The target was Mini-ribonuclease 3 from Clostridia.

Target sequence: MDSFIIKNNKILSKQEVMSLSPLIMAFIGDSVYDLFIRTHIAVKGNRPINKIHKECVQYVKASSQSEILKKLYDIFDEEEKDIIRRGRNVKSATIPKHAGIEEYRLATAFEALLGYLYLLGRYDRLDEILNCALNII

Starting minibinder sequence: GDEEHAEAMRQLEIYLTQALAALVVDGDVDDGKHIFRRFHRYMLIAREQVDDPDHKRRLDDVFEAAADLFDATEKAVERAQAAQ

Computed backbone of the complex, before any changes:
Amino acid sequence: MDSFIIKNNKILSKQEVMSLSPLIMAFIGDSVYDLFIRTHIAVKGNRPINKIHKECVQYVKASSQSEILKKLYDIFDEEEKDIIRRGRNVKSATIPKHAGIEEYRLATAFEALLGYLYLLGRYDRLDEILNCALNII
Amino acid sequence: GDEEHAEAMRQLEIYLTQALAALVVDGDVDDGKHIFRRFHRYMLIAREQVDDPDHKRRLDDVFEAAADLFDATEKAVERAQAAQ
């Protein structure tokens, strides 16, 4: 069964990916997760777009991503946990008052991990993690 | 530079408008918060790319004002929904 993930023609070395800001990794990972979730939800049937959108938001919102990261933490290897730590530790002078600080940081860490794996071309591992995420929400 | 600042401010306006529209037009707090988080990430990336500490501080001030507006709008929407 082939992964839905569109293969990246430009595979980066670990050193090249590690030179990127964790926020850039999260920028990529946000799109990877969004595409995976949209694909999963939209193929259930030809439904009104507002219903499809509302379902997608339940998976991609920060509280859901934070919960996923916490529940899956033990399946990550040390390299992956290092990326999670880097994403969680991104400093900001300002955090929105409506957001939990932990929630925001863990959501960024989750997206940074997905972006990291995508940029390295580790698509089988990425697919494994994404399918585990579906079972949590 | 001045050009990078102007582009960052233009992107700020676009994302903030979309997040507020999700709250006010759609009544969808979860979606509004999700869009606002994407906006926050854009601001943090822009902040990393600016060397001038005064410029960084101005970006932080603008984000804080945007966050205050979003939070106030969210509370107003929640009160209106609860009154129905």

All structures and binding effects described here were predicted by computation, and none was measured in a laboratory.

Variant F36N led to a predicted loss of affinity relative to the starting design, which remained the incumbent. Phe36, in binder helix 2, had rested against Pro96 in a target loop, whereas asparagine only grazed it. Binder Lys33 and Phe70 also lost contact with target His98, as did binder Glu48 with target Leu23. Aromatic rings stack well on proline, and a small polar amide was probably a poor substitute.

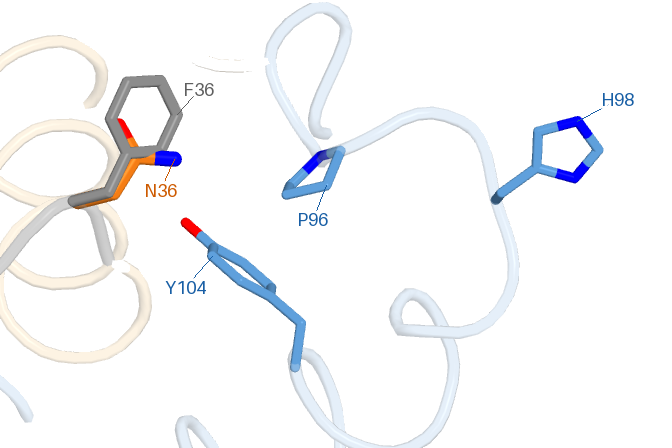
The F36N mutation beside target Pro96, His98 and Tyr104, with the old side chain in gray, the new one in orange and target residues in blue. These views use one predicted model apiece and draw its polar contacts as dashes; the text counts only contacts that most of the models share.

The F63W variant was expected to bind the target about as well as the incumbent and was not retained. Phe63, in binder helix 3, had lain against target Thr94 and Pro96. Tryptophan kept the Thr94 contact, added a hydrogen bond to that residue and exchanged Pro96 for Ile95. Losses elsewhere may have offset the new bond, since binder Glu48 parted from target Leu23, binder Phe70 left target His98, and binder Asp71 no longer bonded to the backbone of target Lys97.

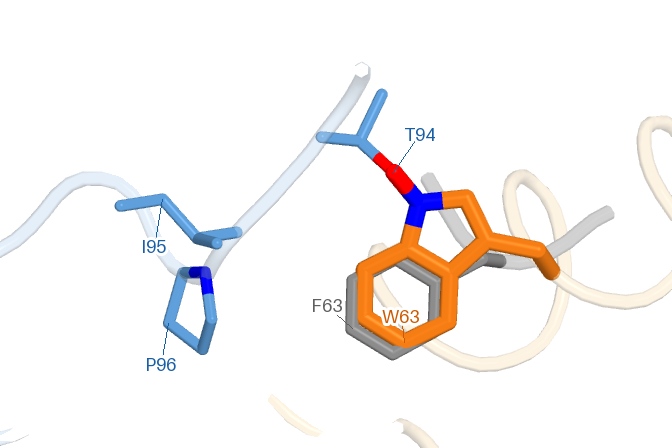
The F63W mutation with target Thr94, Ile95 and Pro96.

With R41P, the binder was predicted to bind far less avidly, and the incumbent stood. Arg41, in binder helix 2, had lain across target Ala26, Phe27 and Asp30 while forming salt bridges with target Asp30 and Glu111. The proline variant could not be placed reliably on the target. Proline lacks a positive charge and a backbone amide hydrogen, so it probably both abolished the charge pairing and distorted the helix.

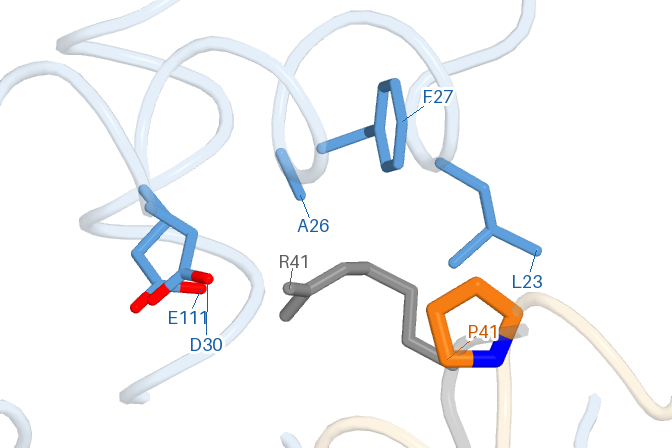
The R41P mutation with target Leu23, Ala26, Phe27, Asp30 and Glu111.

The F70R variant showed much poorer predicted binding and was discarded. Phe70, in binder helix 3, had leaned on target His98, but with arginine no dependable model of the complex emerged. Loss of that contact alone seemed an insufficient explanation, because it had also disappeared in F63W at little cost. A charged side chain may instead have disturbed the packing of the binder's helices or been unwelcome near target Lys97.

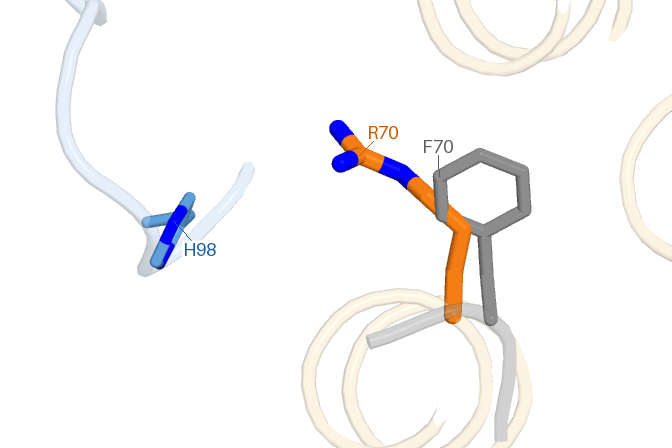
The F70R mutation beside target His98.

The binder carrying H40D fell far short of the incumbent in modelled binding and was set aside. His40, in binder helix 2, had hydrogen-bonded to target Ser92 and the Thr94 backbone while fitting against Ile95 and Tyr104. Aspartate bonded to target Ser92, Tyr104 and the Ala93 backbone and stayed against Tyr104, but gave up Thr94 and Ile95. Binder Met43 and Leu44 gained contact with target Ala93, and binder Ile45 with target Phe27, while binder Lys33, Phe36 and Arg37 parted from target His98, Pro96 and Ala62, respectively. The new hydrogen bonds apparently could not compensate for this altered fit, or perhaps for partly burying a negative charge.

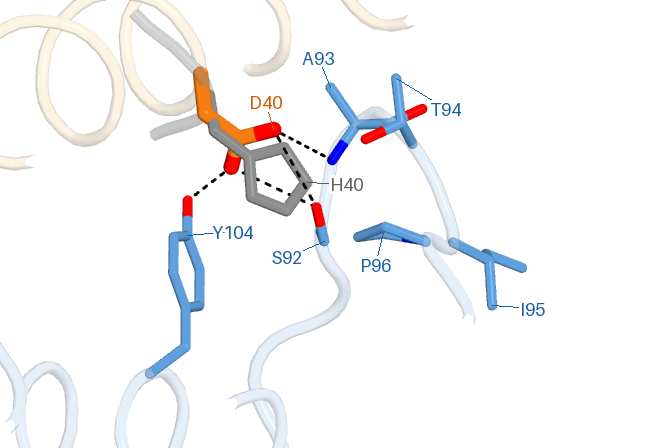
The H40D mutation with target Ser92, Ala93, Thr94, Ile95, Pro96 and Tyr104.

Variant E64D gave approximate parity in predicted affinity, leaving the incumbent in place. Glu64, in binder helix 3, had only brushed target Thr94, whereas the shorter aspartate hydrogen-bonded to it. At the same time, binder His40 lost its hydrogen bond to target Ser92. The mutation preserved the charge and appeared to trade one polar interaction for another along the same target loop.

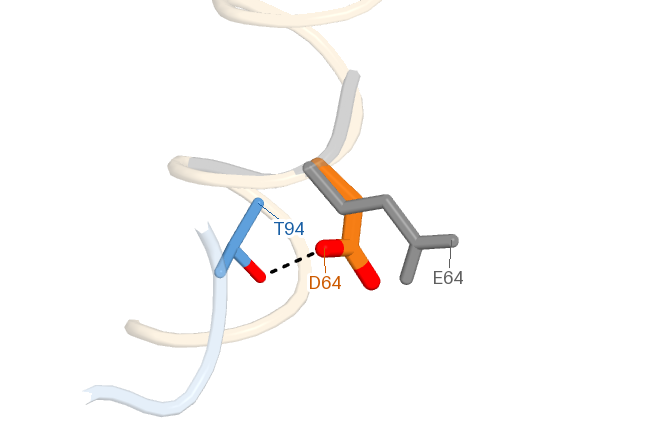
The E64D mutation beside target Thr94.

The D71P variant was expected to bind about as tightly as the incumbent and was not carried forward. Asp71, in binder helix 3, had contacted target Lys97 and His98, hydrogen-bonding to the backbone of the former and to the latter. Proline retained only packing against His98. The contacts of binder Lys33 with target His98 and binder Glu48 with target Leu23 also lapsed, as did the bond from binder His40 to target Ser92. The neutral result suggested that the Asp71 hydrogen bonds contributed little net energy, as is common where water competes for the same groups.

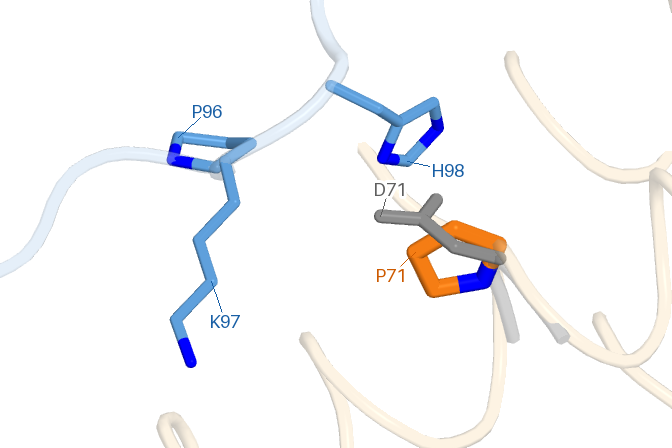
The D71P mutation with target Pro96, Lys97 and His98.

With H40L, the binder was computed to bind much less avidly, and the mutation was dropped. Leucine lay against target Pro96 and Tyr104, but lost Ile95 and could not reproduce the histidine's hydrogen bonds to Ser92 and the Thr94 backbone. Binder Arg37 and Asp60 picked up contacts with target Ala107 and Thr94, respectively, while binder Lys33, Phe36 and Arg41 lost their packing against target His98, Pro96 and Asp30. Both replacements of His40 thus removed the Thr94 backbone bond and separated Phe36 from the target, suggesting that histidine's combination of ring shape and hydrogen bonding helped seat this loop.

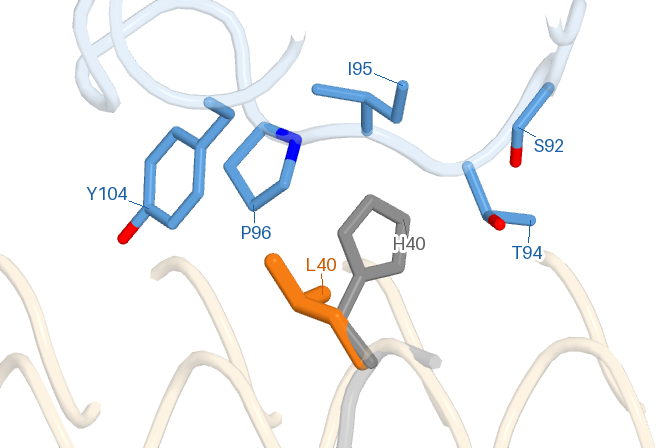
The H40L mutation with target Ser92, Thr94, Ile95, Pro96 and Tyr104.

The E48Q variant showed essentially unchanged predicted binding and was not adopted. Glu48, in binder helix 2, had hydrogen-bonded to target Ser21 and touched Leu23. Glutamine kept the hydrogen bond but not the leucine contact. A serine hydroxyl can pair with either an amide or a carboxylate, so the negative charge was probably dispensable.

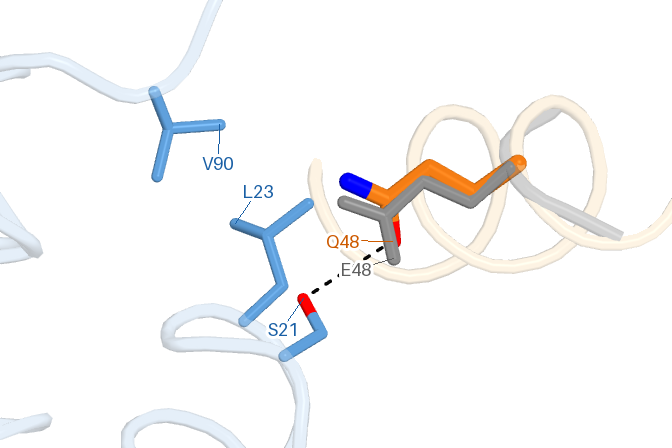
The E48Q mutation with target Ser21, Leu23 and Val90.

The binder carrying R38Y greatly underperformed the incumbent in predicted binding and was rejected. Arg38, in binder helix 2, had rested against target Asp30 and formed salt bridges with both it and target Asp34. No trustworthy bound arrangement was obtained for the tyrosine variant. A bulky neutral ring presumably left these neighbouring carboxylates without the flexible, positively charged partner that arginine had supplied.

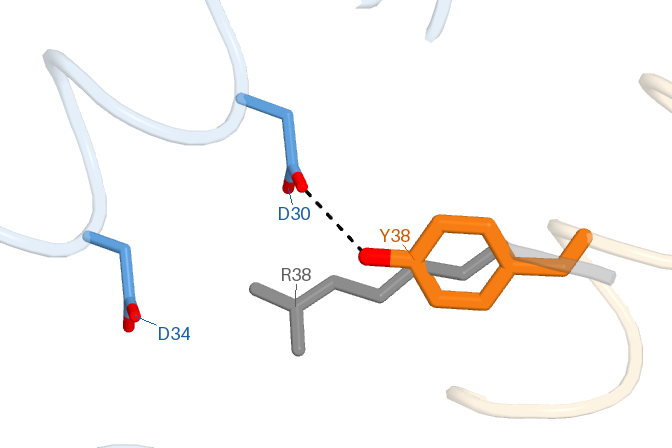
The R38Y mutation with target Asp30 and Asp34.

Variant F36K produced a large predicted loss of affinity, and the incumbent was kept. Unlike the phenylalanine that had covered target Pro96, lysine made no lasting contact with the target. Binder His40 came to touch Pro96 but lost its bond to target Ser92, while binder Lys33 and Glu48 parted from target His98 and Leu23, respectively. Together with F36N, this suggested that position 36 needed a nonpolar surface against the proline, which neither an amide nor a charged chain provided.

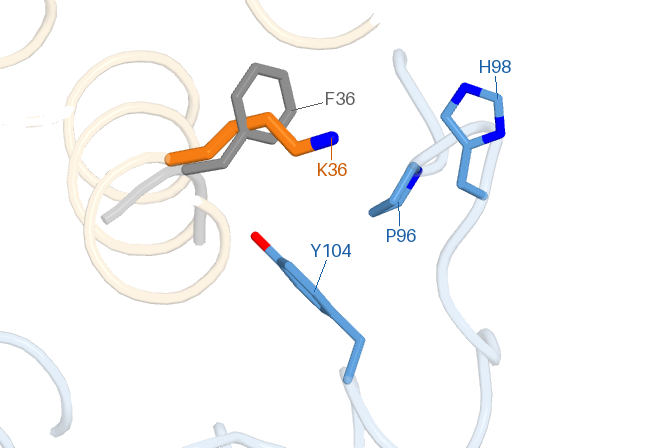
The F36K mutation with target Pro96, His98 and Tyr104.

The F63S variant was expected to bind roughly as well as the incumbent and did not replace it. Serine maintained the phenylalanine's contact with target Thr94 but no longer reached Pro96, and binder Asp71 lost its packing against target Lys97. Since both tryptophan and serine were tolerated, neither aromatic bulk nor the Pro96 contact appeared essential at position 63.

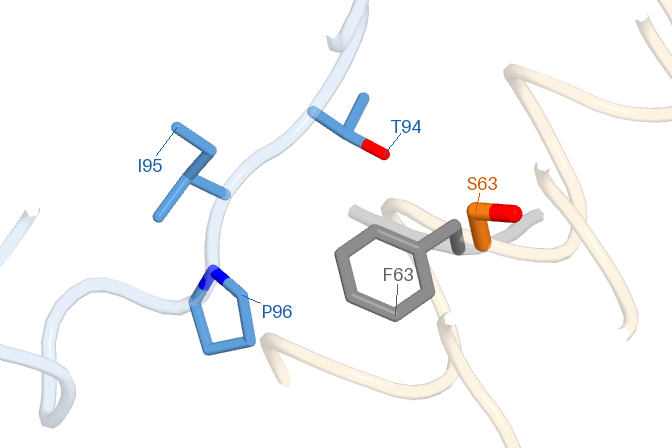
The F63S mutation with target Thr94, Ile95 and Pro96.

With D31L, the binder was predicted to bind much as before, so aspartate was retained. Asp31, in binder helix 2, had hydrogen-bonded to target His53 and lain against both His53 and Val57. Leucine touched only Val57. A better hydrophobic match with the valine may have balanced the lost histidine interaction, or the position may simply have contributed little.

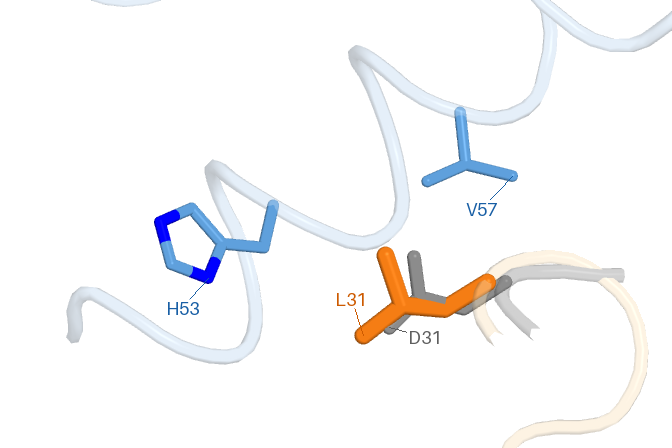
The D31L mutation with target His53 and Val57.

The E74L variant showed better predicted binding and became the incumbent. Glu74, in binder helix 3, had scarcely reached target His98, whereas leucine settled against it. Binder Lys33 and Phe70 already contacted this histidine, and leucine probably extended the nonpolar surface around its ring without the cost of stripping water from a carboxylate.

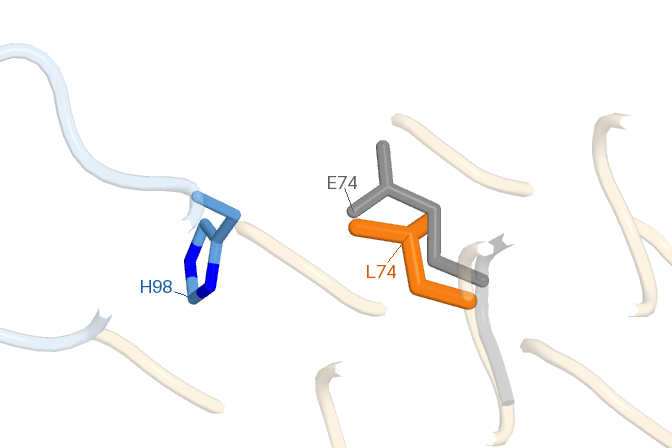
The E74L mutation beside target His98.

The binder carrying V50T in addition to E74L outperformed the incumbent in modelled binding and took its place. Position 50 lay in a binder loop, where neither valine nor threonine made sustained contact with the target. The only interface change was the loss of a contact between binder Phe36 and target His98, so the contacts did not explain the gain. Threonine resembles valine in shape but is more polar, and it may have suited the loop better.

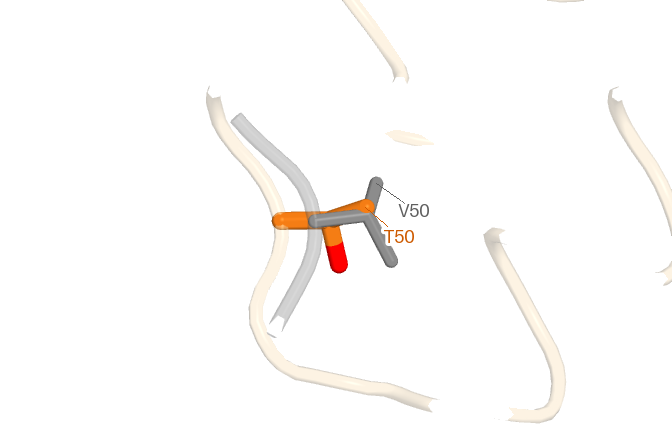
The V50T mutation, with no target residue near enough to be drawn.

Variant A67D brought a predicted gain in affinity and was carried forward with E74L+V50T. Ala67, in binder helix 3, had made no persistent target contact. Aspartate reached target Pro96 and Lys97 and hydrogen-bonded to the Lys97 backbone, while binder Asp71 gave up its own bond to that backbone. Binder His40 shifted its packing from target Ile95 to Pro96 and lost its bond to Ser92. A short carboxylate is well suited to accept a backbone hydrogen bond, and it may have secured the loop more effectively from position 67 than from 71, perhaps helped by the lysine's positive charge.

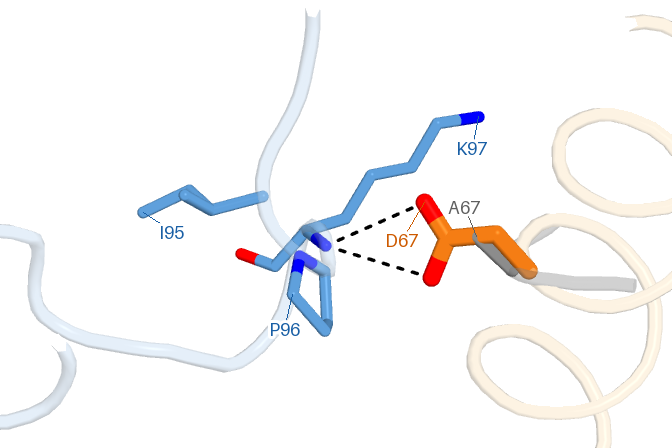
The A67D mutation with target Ile95, Pro96 and Lys97.

The F63L variant was expected to bind less tightly than the incumbent, so phenylalanine stayed. Binder Phe63 had contacted target Thr94 and Pro96, but leucine merely skimmed Thr94, although binder Arg38 gained packing against target Asp30. The tolerated tryptophan and serine had both stayed against Thr94, so weakening that contact was a more plausible cause than loss of the ring. Those variants had been made on an earlier incumbent, however, which limited the comparison.

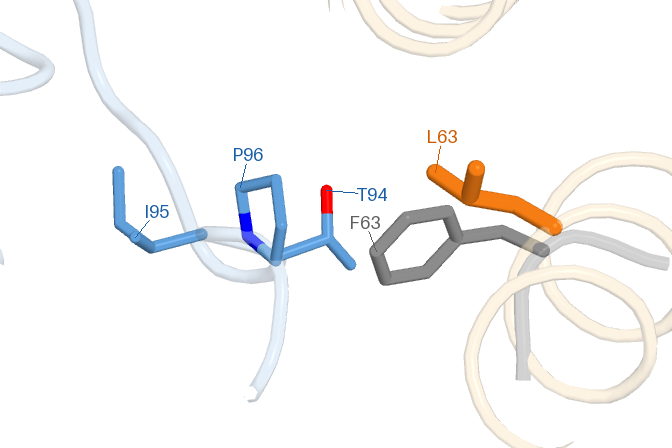
The F63L mutation with target Thr94, Ile95 and Pro96.

The best design overall carried V50T+A67D+L74 in place of the starting Val50, Ala67 and Glu74, that is, the combination V50T+A67D+E74L. It was predicted to bind far better than the starting design, and its interface was modelled with confidence.

Final sequence: GDEEHAEAMRQLEIYLTQALAALVVDGDVDDGKHIFRRFHRYMLIAREQTDDPDHKRRLDDVFEAADDLFDATLKAVERAQAAQ

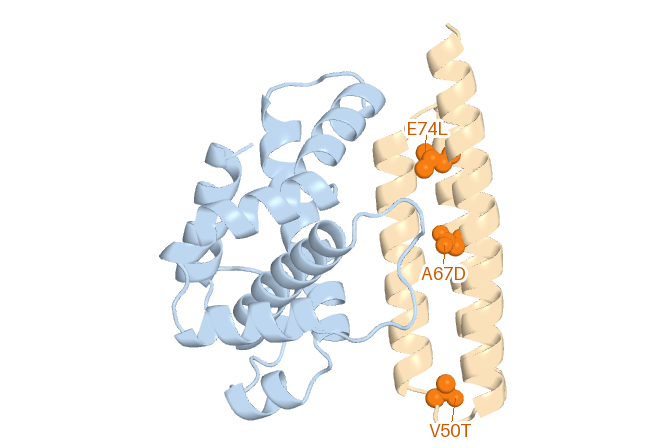
The whole final complex, with the target in pale blue, the binder in pale orange and the side chains changed by V50T+A67D+E74L as orange spheres.

Taken together, the predictions favored a binder whose helix 2 presented arginines to the target's acidic patch, with Arg38 pairing with target Asp30 and Asp34, and Arg41 with target Asp30 and Glu111. The same helix was best served by an aromatic ring at position 36 against target Pro96, and by histidine at 40, which in the final design bonded to target Tyr104 and the Thr94 backbone. Binder Arg37 also paired with target Glu111, and binder Leu44 and Ile45 covered target Leu23, although these positions were not varied.

On helix 3, the predictions favored close engagement of the target loop from Thr94 to His98: a side chain at binder position 63 that stayed against Thr94, aspartate at 67 for the Lys97 backbone, and nonpolar phenylalanine and leucine at 70 and 74 around His98. Threonine was preferred to valine at binder position 50, away from the interface, while positions 31, 48, 64 and 71 tolerated the mutations tried. The predictions argued against polar or charged residues at 36, aspartate or leucine at 40, leucine at 63, arginine at 70, and replacing the salt-bridging arginines with tyrosine at 38 or proline at 41.